Antibody variants against a HicB-like antitoxin

The target was the HicB-like antitoxin of toxin-antitoxin system domain-containing protein.

Target sequence: MQFTVRLEESEEGGYTAQCLELPAAISEGDTKEEALENIKEAIQLVLEVTREQSQVLGEVTKVDVPIA

Starting antibody Fv, numbered sequentially along each of its VH and VL chains: VH: EVQLVQSGAEVKKPGASVKVSCKASGIRSINYIIHWVRQAPGQGLEWIGGILTVNGLTFYRRKFQGRVTMTADTSTSTVYMELSSLRSEDTAVYYCARKRLLGGEKKVYWGQGTLVTVSS VL: DVQVTQSPSSLSASVGDRVTITCRSSQSALDEYGKYTLSWYLHKPGKAPQLLIYEASNRASGVPDRFSGSGSGTDFTLTISSLQPEDFATYYCQQSRAISGTFGQGTKVEIK

Structure prediction before any mutation:
């Protein structure tokens, strides 16, 4: 499964990554490679937490969303 | 190196509250969960709940729902667990932990533990 | 909620013995990604717990290869192939996910 990540260089010389589809998934690294590796863990964690929480709450249904 | 350092031992009376801190160092991600686990004298390990530090989302074992509150201060990399309406059976060593099982590392990092004694 | 039961609650063994501890969960430990969310920990008095096995059968970083885990569904086993003096401790299994966790009651392993 693929996700879209915004990668930004910080003022201190490292990188910050944020998943566009899951904005709560944010990571850092000293290099681009490190930040991109760390964002995978962050994405997995956010997905797992969201899924586990939705199983505690009410009715779950699916809707179709047109995407440009 | 990841380290979790907890606040010192506490002695409380029944009905009081206790707030234990857990300061993380050596962590480059802001997306991690701090779990809290306790062990009462002569008892096994018991999971209390956890907090996702990036947004403060909390999740508690049902037994503790309504008595436990967890908070995170990302500016100091510190998580707090407050347990209210203390009873003698809440006497335990309380641990904070970070599981790093996703990604490349396969470790759980633990604080040193905080003894909370509830006595009349 | 999930209940987790270990067996035995205690055992005595000699250095060099093969030790087996079992763990039963009231619900399947299989998650939606096909992984078993069952871990084993070692705990000694005065020290923090130490992860030994994650995902039922994988050794954590730095764990000696004499420790192994097996099992599936609801039934899991921790095996110590040749008990060492430093292995006397209490062992716990845990059925857990990102926002939940249940420990077994523990198994105390005593030397002799």

All structures and binding changes described here were predicted by a computer model, with nothing measured in the lab.

The first variant made two replacements in the starting design, the initial reference: VH Y32→H and VH G103→V. The tyrosine only grazed target L45, and the glycine had no consistent contact. The pair was predicted to be tolerated, and the reference stayed unchanged. Histidine grazed the same leucine and valine found no partner, which suggests that neither replacement mattered much to the interface.

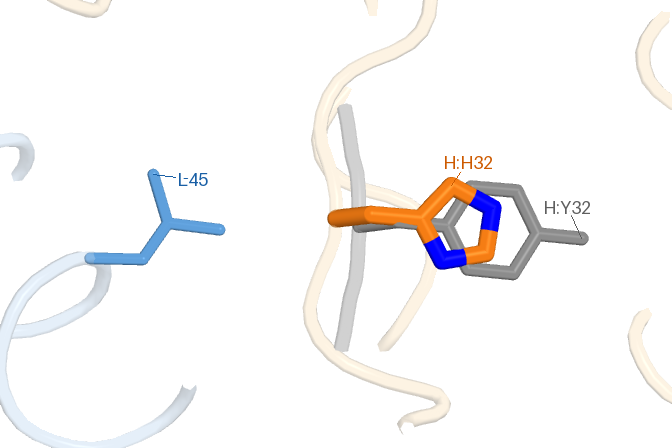
VH Y32→H beside target L45, with the old side chain in gray, the new one in orange and the target in blue. In every panel, a dashed line is a polar contact in that particular model; some don't hold up in repeat predictions, and the text doesn't count them.

Next came VH L57→T, VH G103→T and VL E32→Y. The leucine rested on target Q53, the glycine had no partner, and the glutamate formed a salt bridge with target R51. The predicted effect was negative. The antibody could not be placed reliably, so new contacts were unknown, though losing the charge pair was one plausible cost.

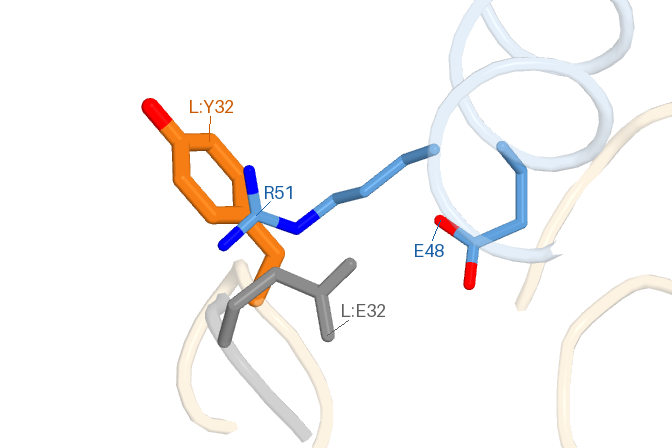
VL E32→Y near target E48 and R51, with the variant overlaid on the reference pose.

Another variant combined VH R28→K, VL R97→N and VL I99→H. VH R28 made a salt bridge with target D30, and VL R97 lay against target E52. VL I99 touched target V49, E52 and Q53, and its backbone hydrogen-bonded to that glutamate. These replacements were predicted to be damaging. No dependable binding geometry emerged, but polar histidine may have been a poor substitute for isoleucine against the valine.

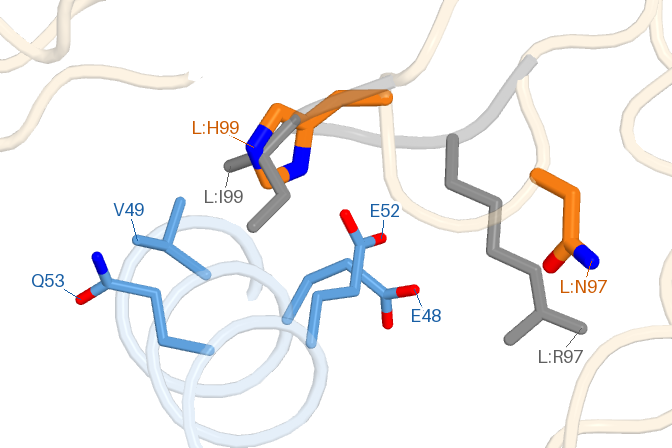
VL I99→H and VL R97→N, overlaid on the reference pose near target E48, V49, E52 and Q53.

VH R28→Q and VL I99→R again changed the partner of target D30 and the isoleucine lying across target V49, E52 and Q53. Their predicted effect was negative. With the pose uncertain, either a lost salt bridge or a charge forced against nonpolar surface could have been responsible.

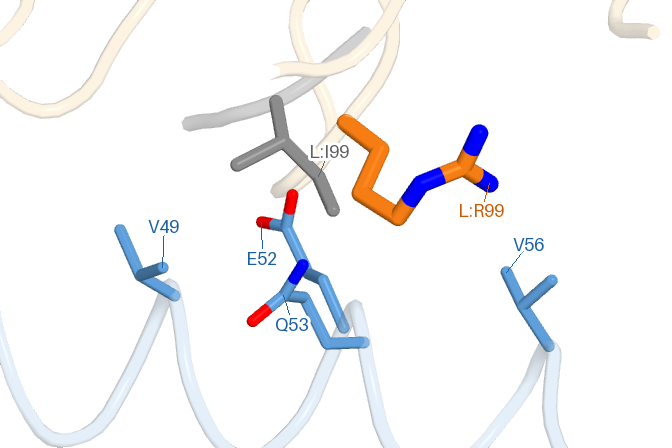
VL I99→R, overlaid on the reference pose among target V49, E52, Q53 and V56.

VL E32→D shortened the acid paired with target R51, while VL Y33→A removed a ring that brushed target L47 and E48. The predicted effect was neutral, and neither replacement was kept. Aspartate preserved the packing and salt bridge, alanine made no lasting contact, and VH N31 stopped touching target A25. At VL position 32, charge seemed to matter more than length.

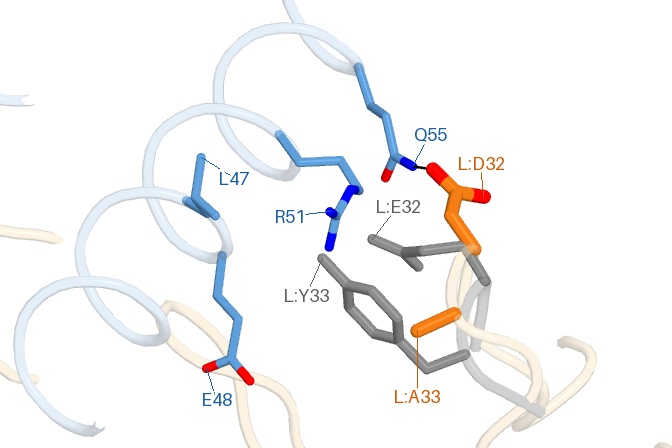
VL E32→D and VL Y33→A with target L47, E48, R51 and Q55.

VH N31→L was paired with VH I33→W. The asparagine hydrogen-bonded to the backbone of target A24 and I26 and nestled against target A25 and A42, while the isoleucine touched target L45. This variant was predicted to be damaging, and its placement was unreliable. A leucine side chain cannot form hydrogen bonds, and tryptophan may have been too bulky.

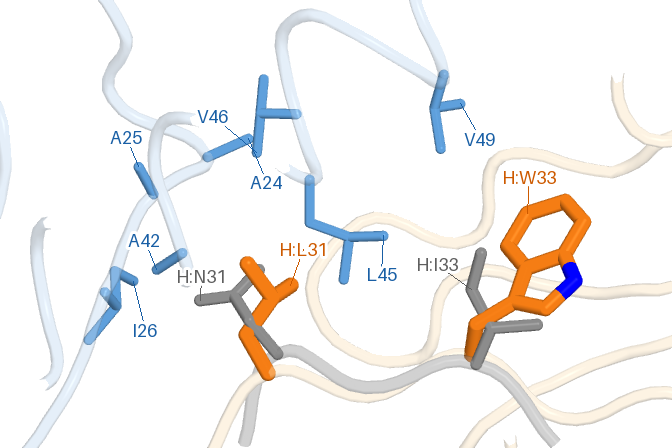
VH N31→L and VH I33→W near target A24, A25, I26, A42 and L45.

The following variant carried VH Y32→R, VH G103→K and VL R97→D. The two VH residues had little or no contact, whereas VL R97 leaned on target E52. Together they had a negative predicted effect. There was no trustworthy pose to inspect, but an aspartate beside the target's glutamate would be expected to repel it.

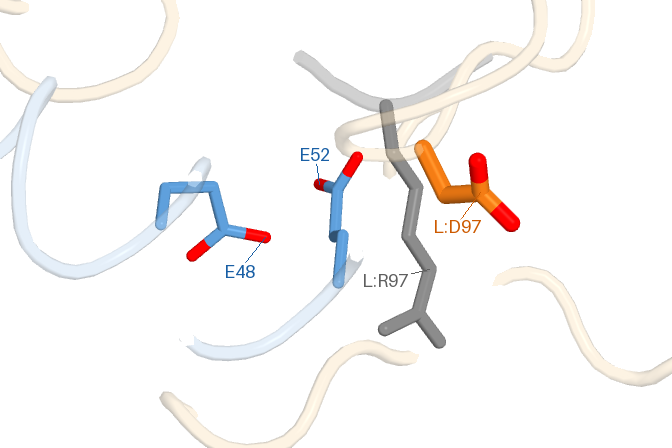
VL R97→D, overlaid on the reference pose beside target E48 and E52.

VH I33→Y and VL E32→Q altered the hydrophobic contact with target L45 and the salt bridge with target R51, respectively. The combination was predicted to be damaging and left the binding geometry unresolved. Glutamine has roughly the shape of glutamate without its charge, so weaker attraction may have contributed, as may the larger VH side chain.

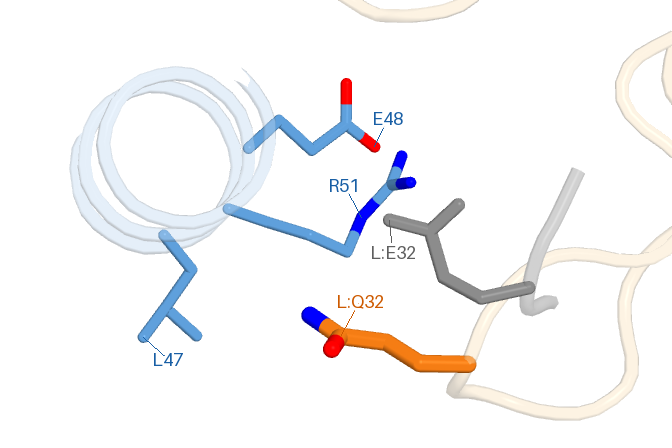
VL E32→Q with target L47, E48 and R51.

Three replacements then fell in the first VH binding loop: I30→L, Y32→F and I33→Y. VH I30 touched target I26, while VH Y32 skimmed target L45 and VH I33 pressed against it. The predicted effect was negative, with no reliable pose. Tyrosine at VH position 33 was shared with the previous variant, making it a suspect, although it was not tested alone.

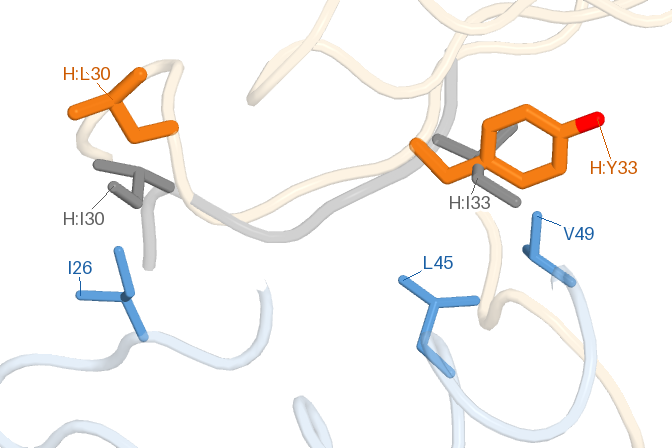
VH I33→Y and VH I30→L, overlaid on the reference pose near target I26, L45 and V49.

VH R28→Q, VH L57→K and VL E32→Y changed the partners of target D30, Q53 and R51, respectively. The set was predicted to be damaging. The modelled complex was too uncertain to read, but removing charged partners from separate parts of the interface offered a likely explanation.

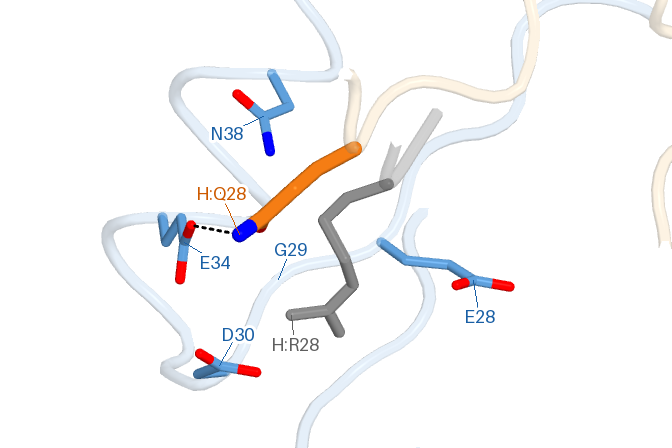
VH R28→Q near target E28, G29, D30, E34 and N38.

VH N31→T came with VH L101→R. The asparagine bonded to the backbone of target A24 and I26, and the leucine had no regular contact. The predicted effect was strongly positive, and this variant became the reference. Threonine retained the hydrogen bonds and the packing against target A25 and A42, while the backbone of VH R101 bonded to target E41. VH L52 lost its packing against target L45, as did VH R100 against target E41. Compact threonine may have fitted better, and arginine may have suited the acidic surroundings, but their contributions could not be separated.

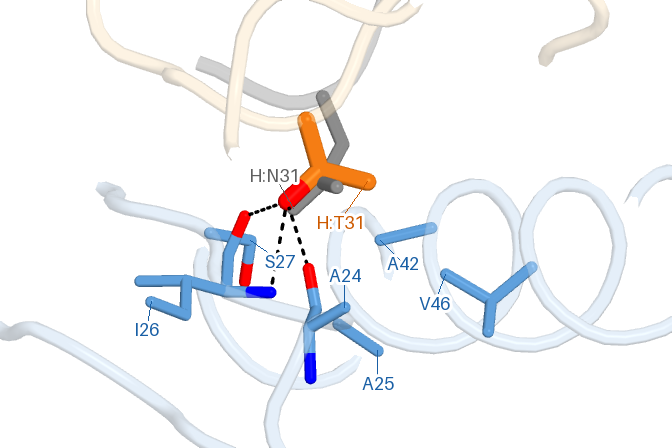
VH N31→T among target A24, A25, I26, S27, A42 and V46.

On this new reference, VH I33→Y and VH R101→Y replaced the residue touching target L45 and the one bonded to target E41. The pair was predicted to be damaging. VH Y33 still met the leucine, but VH Y101 only brushed the glutamate. Nearby contacts rearranged, with VH F59 taking over target Q53 from VH L57. The lost hydrogen bond and positive charge may have hurt, or the ring at VH position 33 may have shifted the fit.

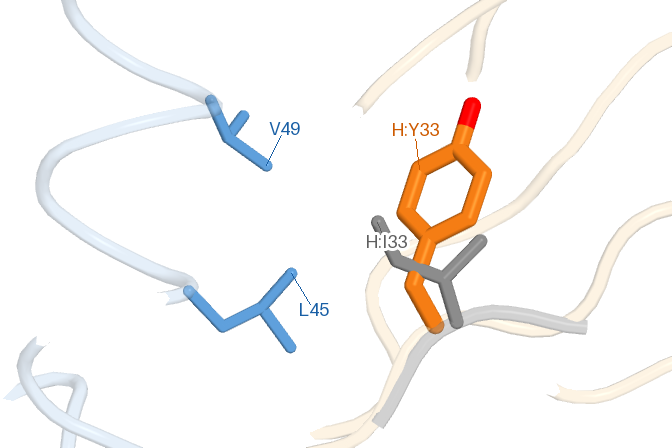
VH I33→Y beside target L45 and V49.

The next replacements were VH R28→Y and VH S29→I. In the reference, the arginine formed salt bridges with target E28 and D30, and the serine hydrogen-bonded to the backbone of target I26. A negative effect was predicted. Tyrosine merely rested on target E28, and isoleucine had no stable contact. VH R101 also exchanged its hydrogen bond for packing. This edge of the target appeared to prefer charge pairing and hydrogen bonding to hydrophobic bulk.

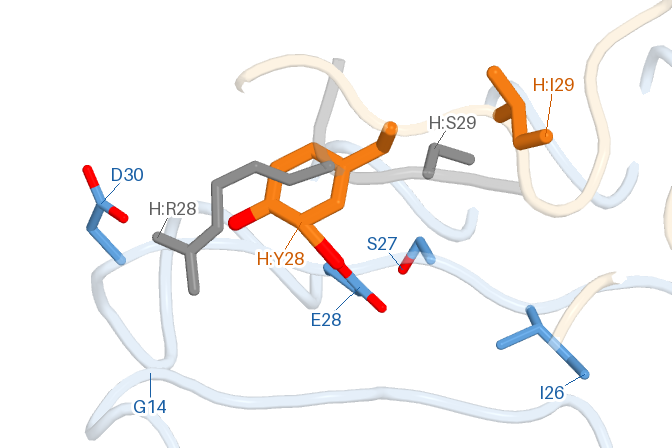
VH R28→Y and VH S29→I with target I26, S27, E28 and D30.

VL Y33→N was tried with VL A98→Y. The old tyrosine now lay against target R51 and hydrogen-bonded to it. The alanine sat on target E48 and V49, with its backbone bonded to target E52. These changes were predicted to be damaging. Asparagine lost touch with the target, and VL Y98 rested on target R51 and E52 without the backbone bond. A large ring probably kept the loop from seating closely on the helix.

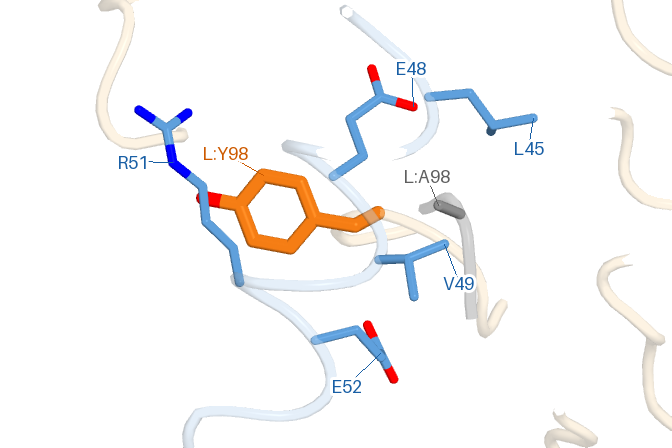
VL A98→Y among target L45, E48, V49, R51 and E52.

Another variant brought together VH I30→Y, VH L57→S and VL S100→Y. The isoleucine contacted target I26, the leucine contacted target Q53, and the serine scarcely reached target E52. The trio was predicted to be advantageous and was carried forward as the reference. VH Y30 lay across target I26 and E28 and formed a backbone-to-backbone hydrogen bond with the former. Neither VH S57 nor VL Y100 held a contact, so a better fit along the target strand was the likeliest reason, though no variant isolated it.

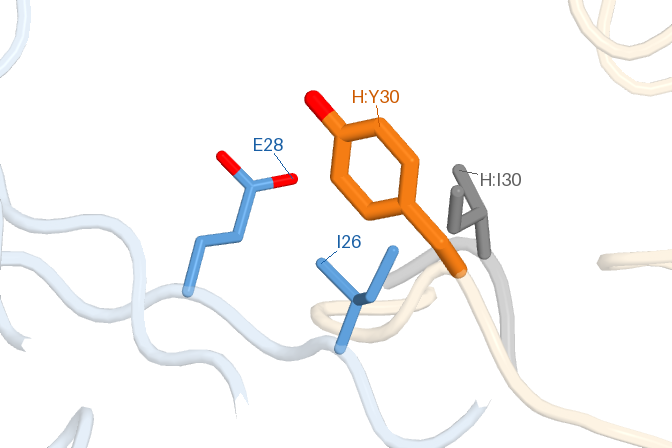
VH I30→Y beside target I26 and E28.

VL E32→H and VL A98→L followed, replacing the salt-bridge partner of target R51 and the alanine tucked against target E48 and V49. Here the predicted effect was strongly negative. Histidine touched and hydrogen-bonded to the arginine but made no salt bridge. Leucine met only target E52, without alanine's backbone bond to it. VL R97 also lost its salt bridge to target E52, and VL I99 left target V49, suggesting that bulk at VL position 98 disturbed its neighbors.

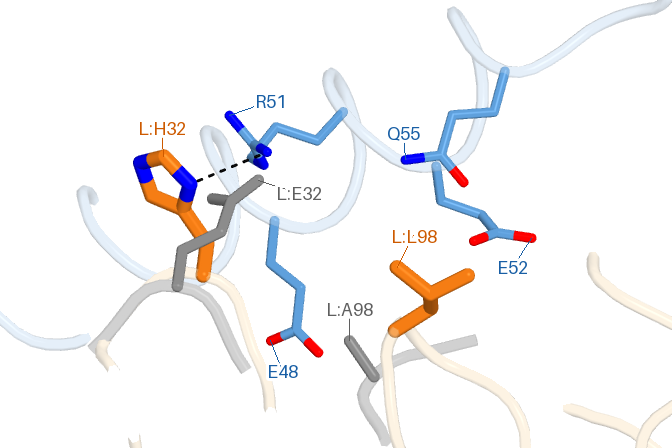
VL A98→L and VL E32→H near target E48, R51, E52 and Q55, with the reference overlaid on the variant's pose.

VH I33→Y was also combined with VL Y33→I and VL R97→N. The original residues supplied, in order, packing against target L45, a hydrogen bond to target R51 and a salt bridge with target E52. This set was predicted to be severely damaging. The new tyrosine and asparagine made only glancing contacts, and the isoleucine had no steady one. VL A98 lost its hold on target E48, V49 and E52. New contacts from VH S57 and VH L102 apparently could not offset the looser fit on the helix.

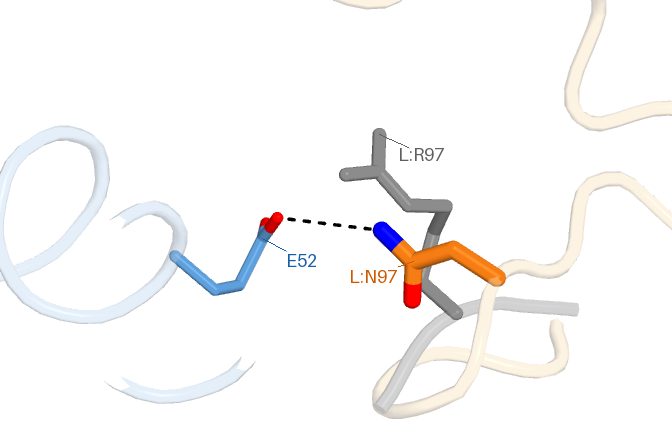
VL R97→N beside target E52.

The best design overall carried VH I30→Y, VH N31→T, VH L57→S, VH L101→R and VL S100→Y. Relative to the start, their predicted effect was strongly positive, with moderate confidence in the modelled interface.

Final design: VH: EVQLVQSGAEVKKPGASVKVSCKASGIRSYTYIIHWVRQAPGQGLEWIGGILTVNGSTFYRRKFQGRVTMTADTSTSTVYMELSSLRSEDTAVYYCARKRRLGGEKKVYWGQGTLVTVSS VL: DVQVTQSPSSLSASVGDRVTITCRSSQSALDEYGKYTLSWYLHKPGKAPQLLIYEASNRASGVPDRFSGSGSGTDFTLTISSLQPEDFATYYCQQSRAIYGTFGQGTKVEIK

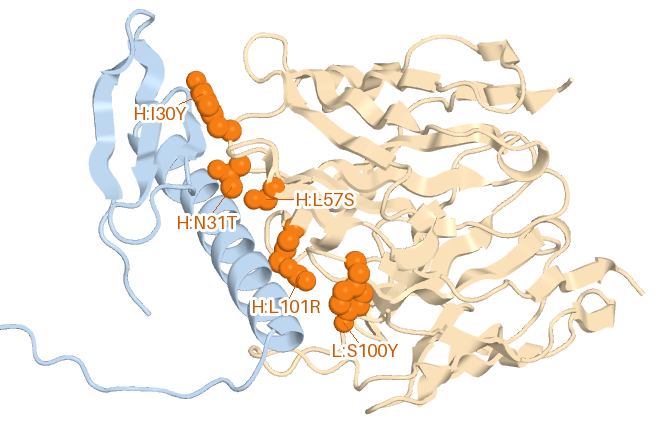
The whole final complex, with the target in pale blue, the antibody in pale orange and side chains that differ from the start as orange spheres.

Along target residues A24 to D30, the predictions favored a loop that paired charges and bonded to exposed backbone. That meant arginine at VH 28 for target E28 and D30, small hydrogen-bonding side chains at VH 29 and 31, and tyrosine at VH 30 across target I26 and E28.

On the target helix, they favored arginines at VH 100 and 101 near target E41, and isoleucines at VH 33 and VL 99 for target L45 and V49, respectively. Target R51 was best matched by an acid at VL 32, supported by VL Y33, and target E52 by VL R97 and the backbone of VL A98 and I99.

The predictions argued against removing those charges, enlarging VH 33 or VL 98, making VH 29 or 31 hydrophobic, or putting a polar side chain at VL 99. Because every variant combined replacements, these preferences for individual positions remain inferences.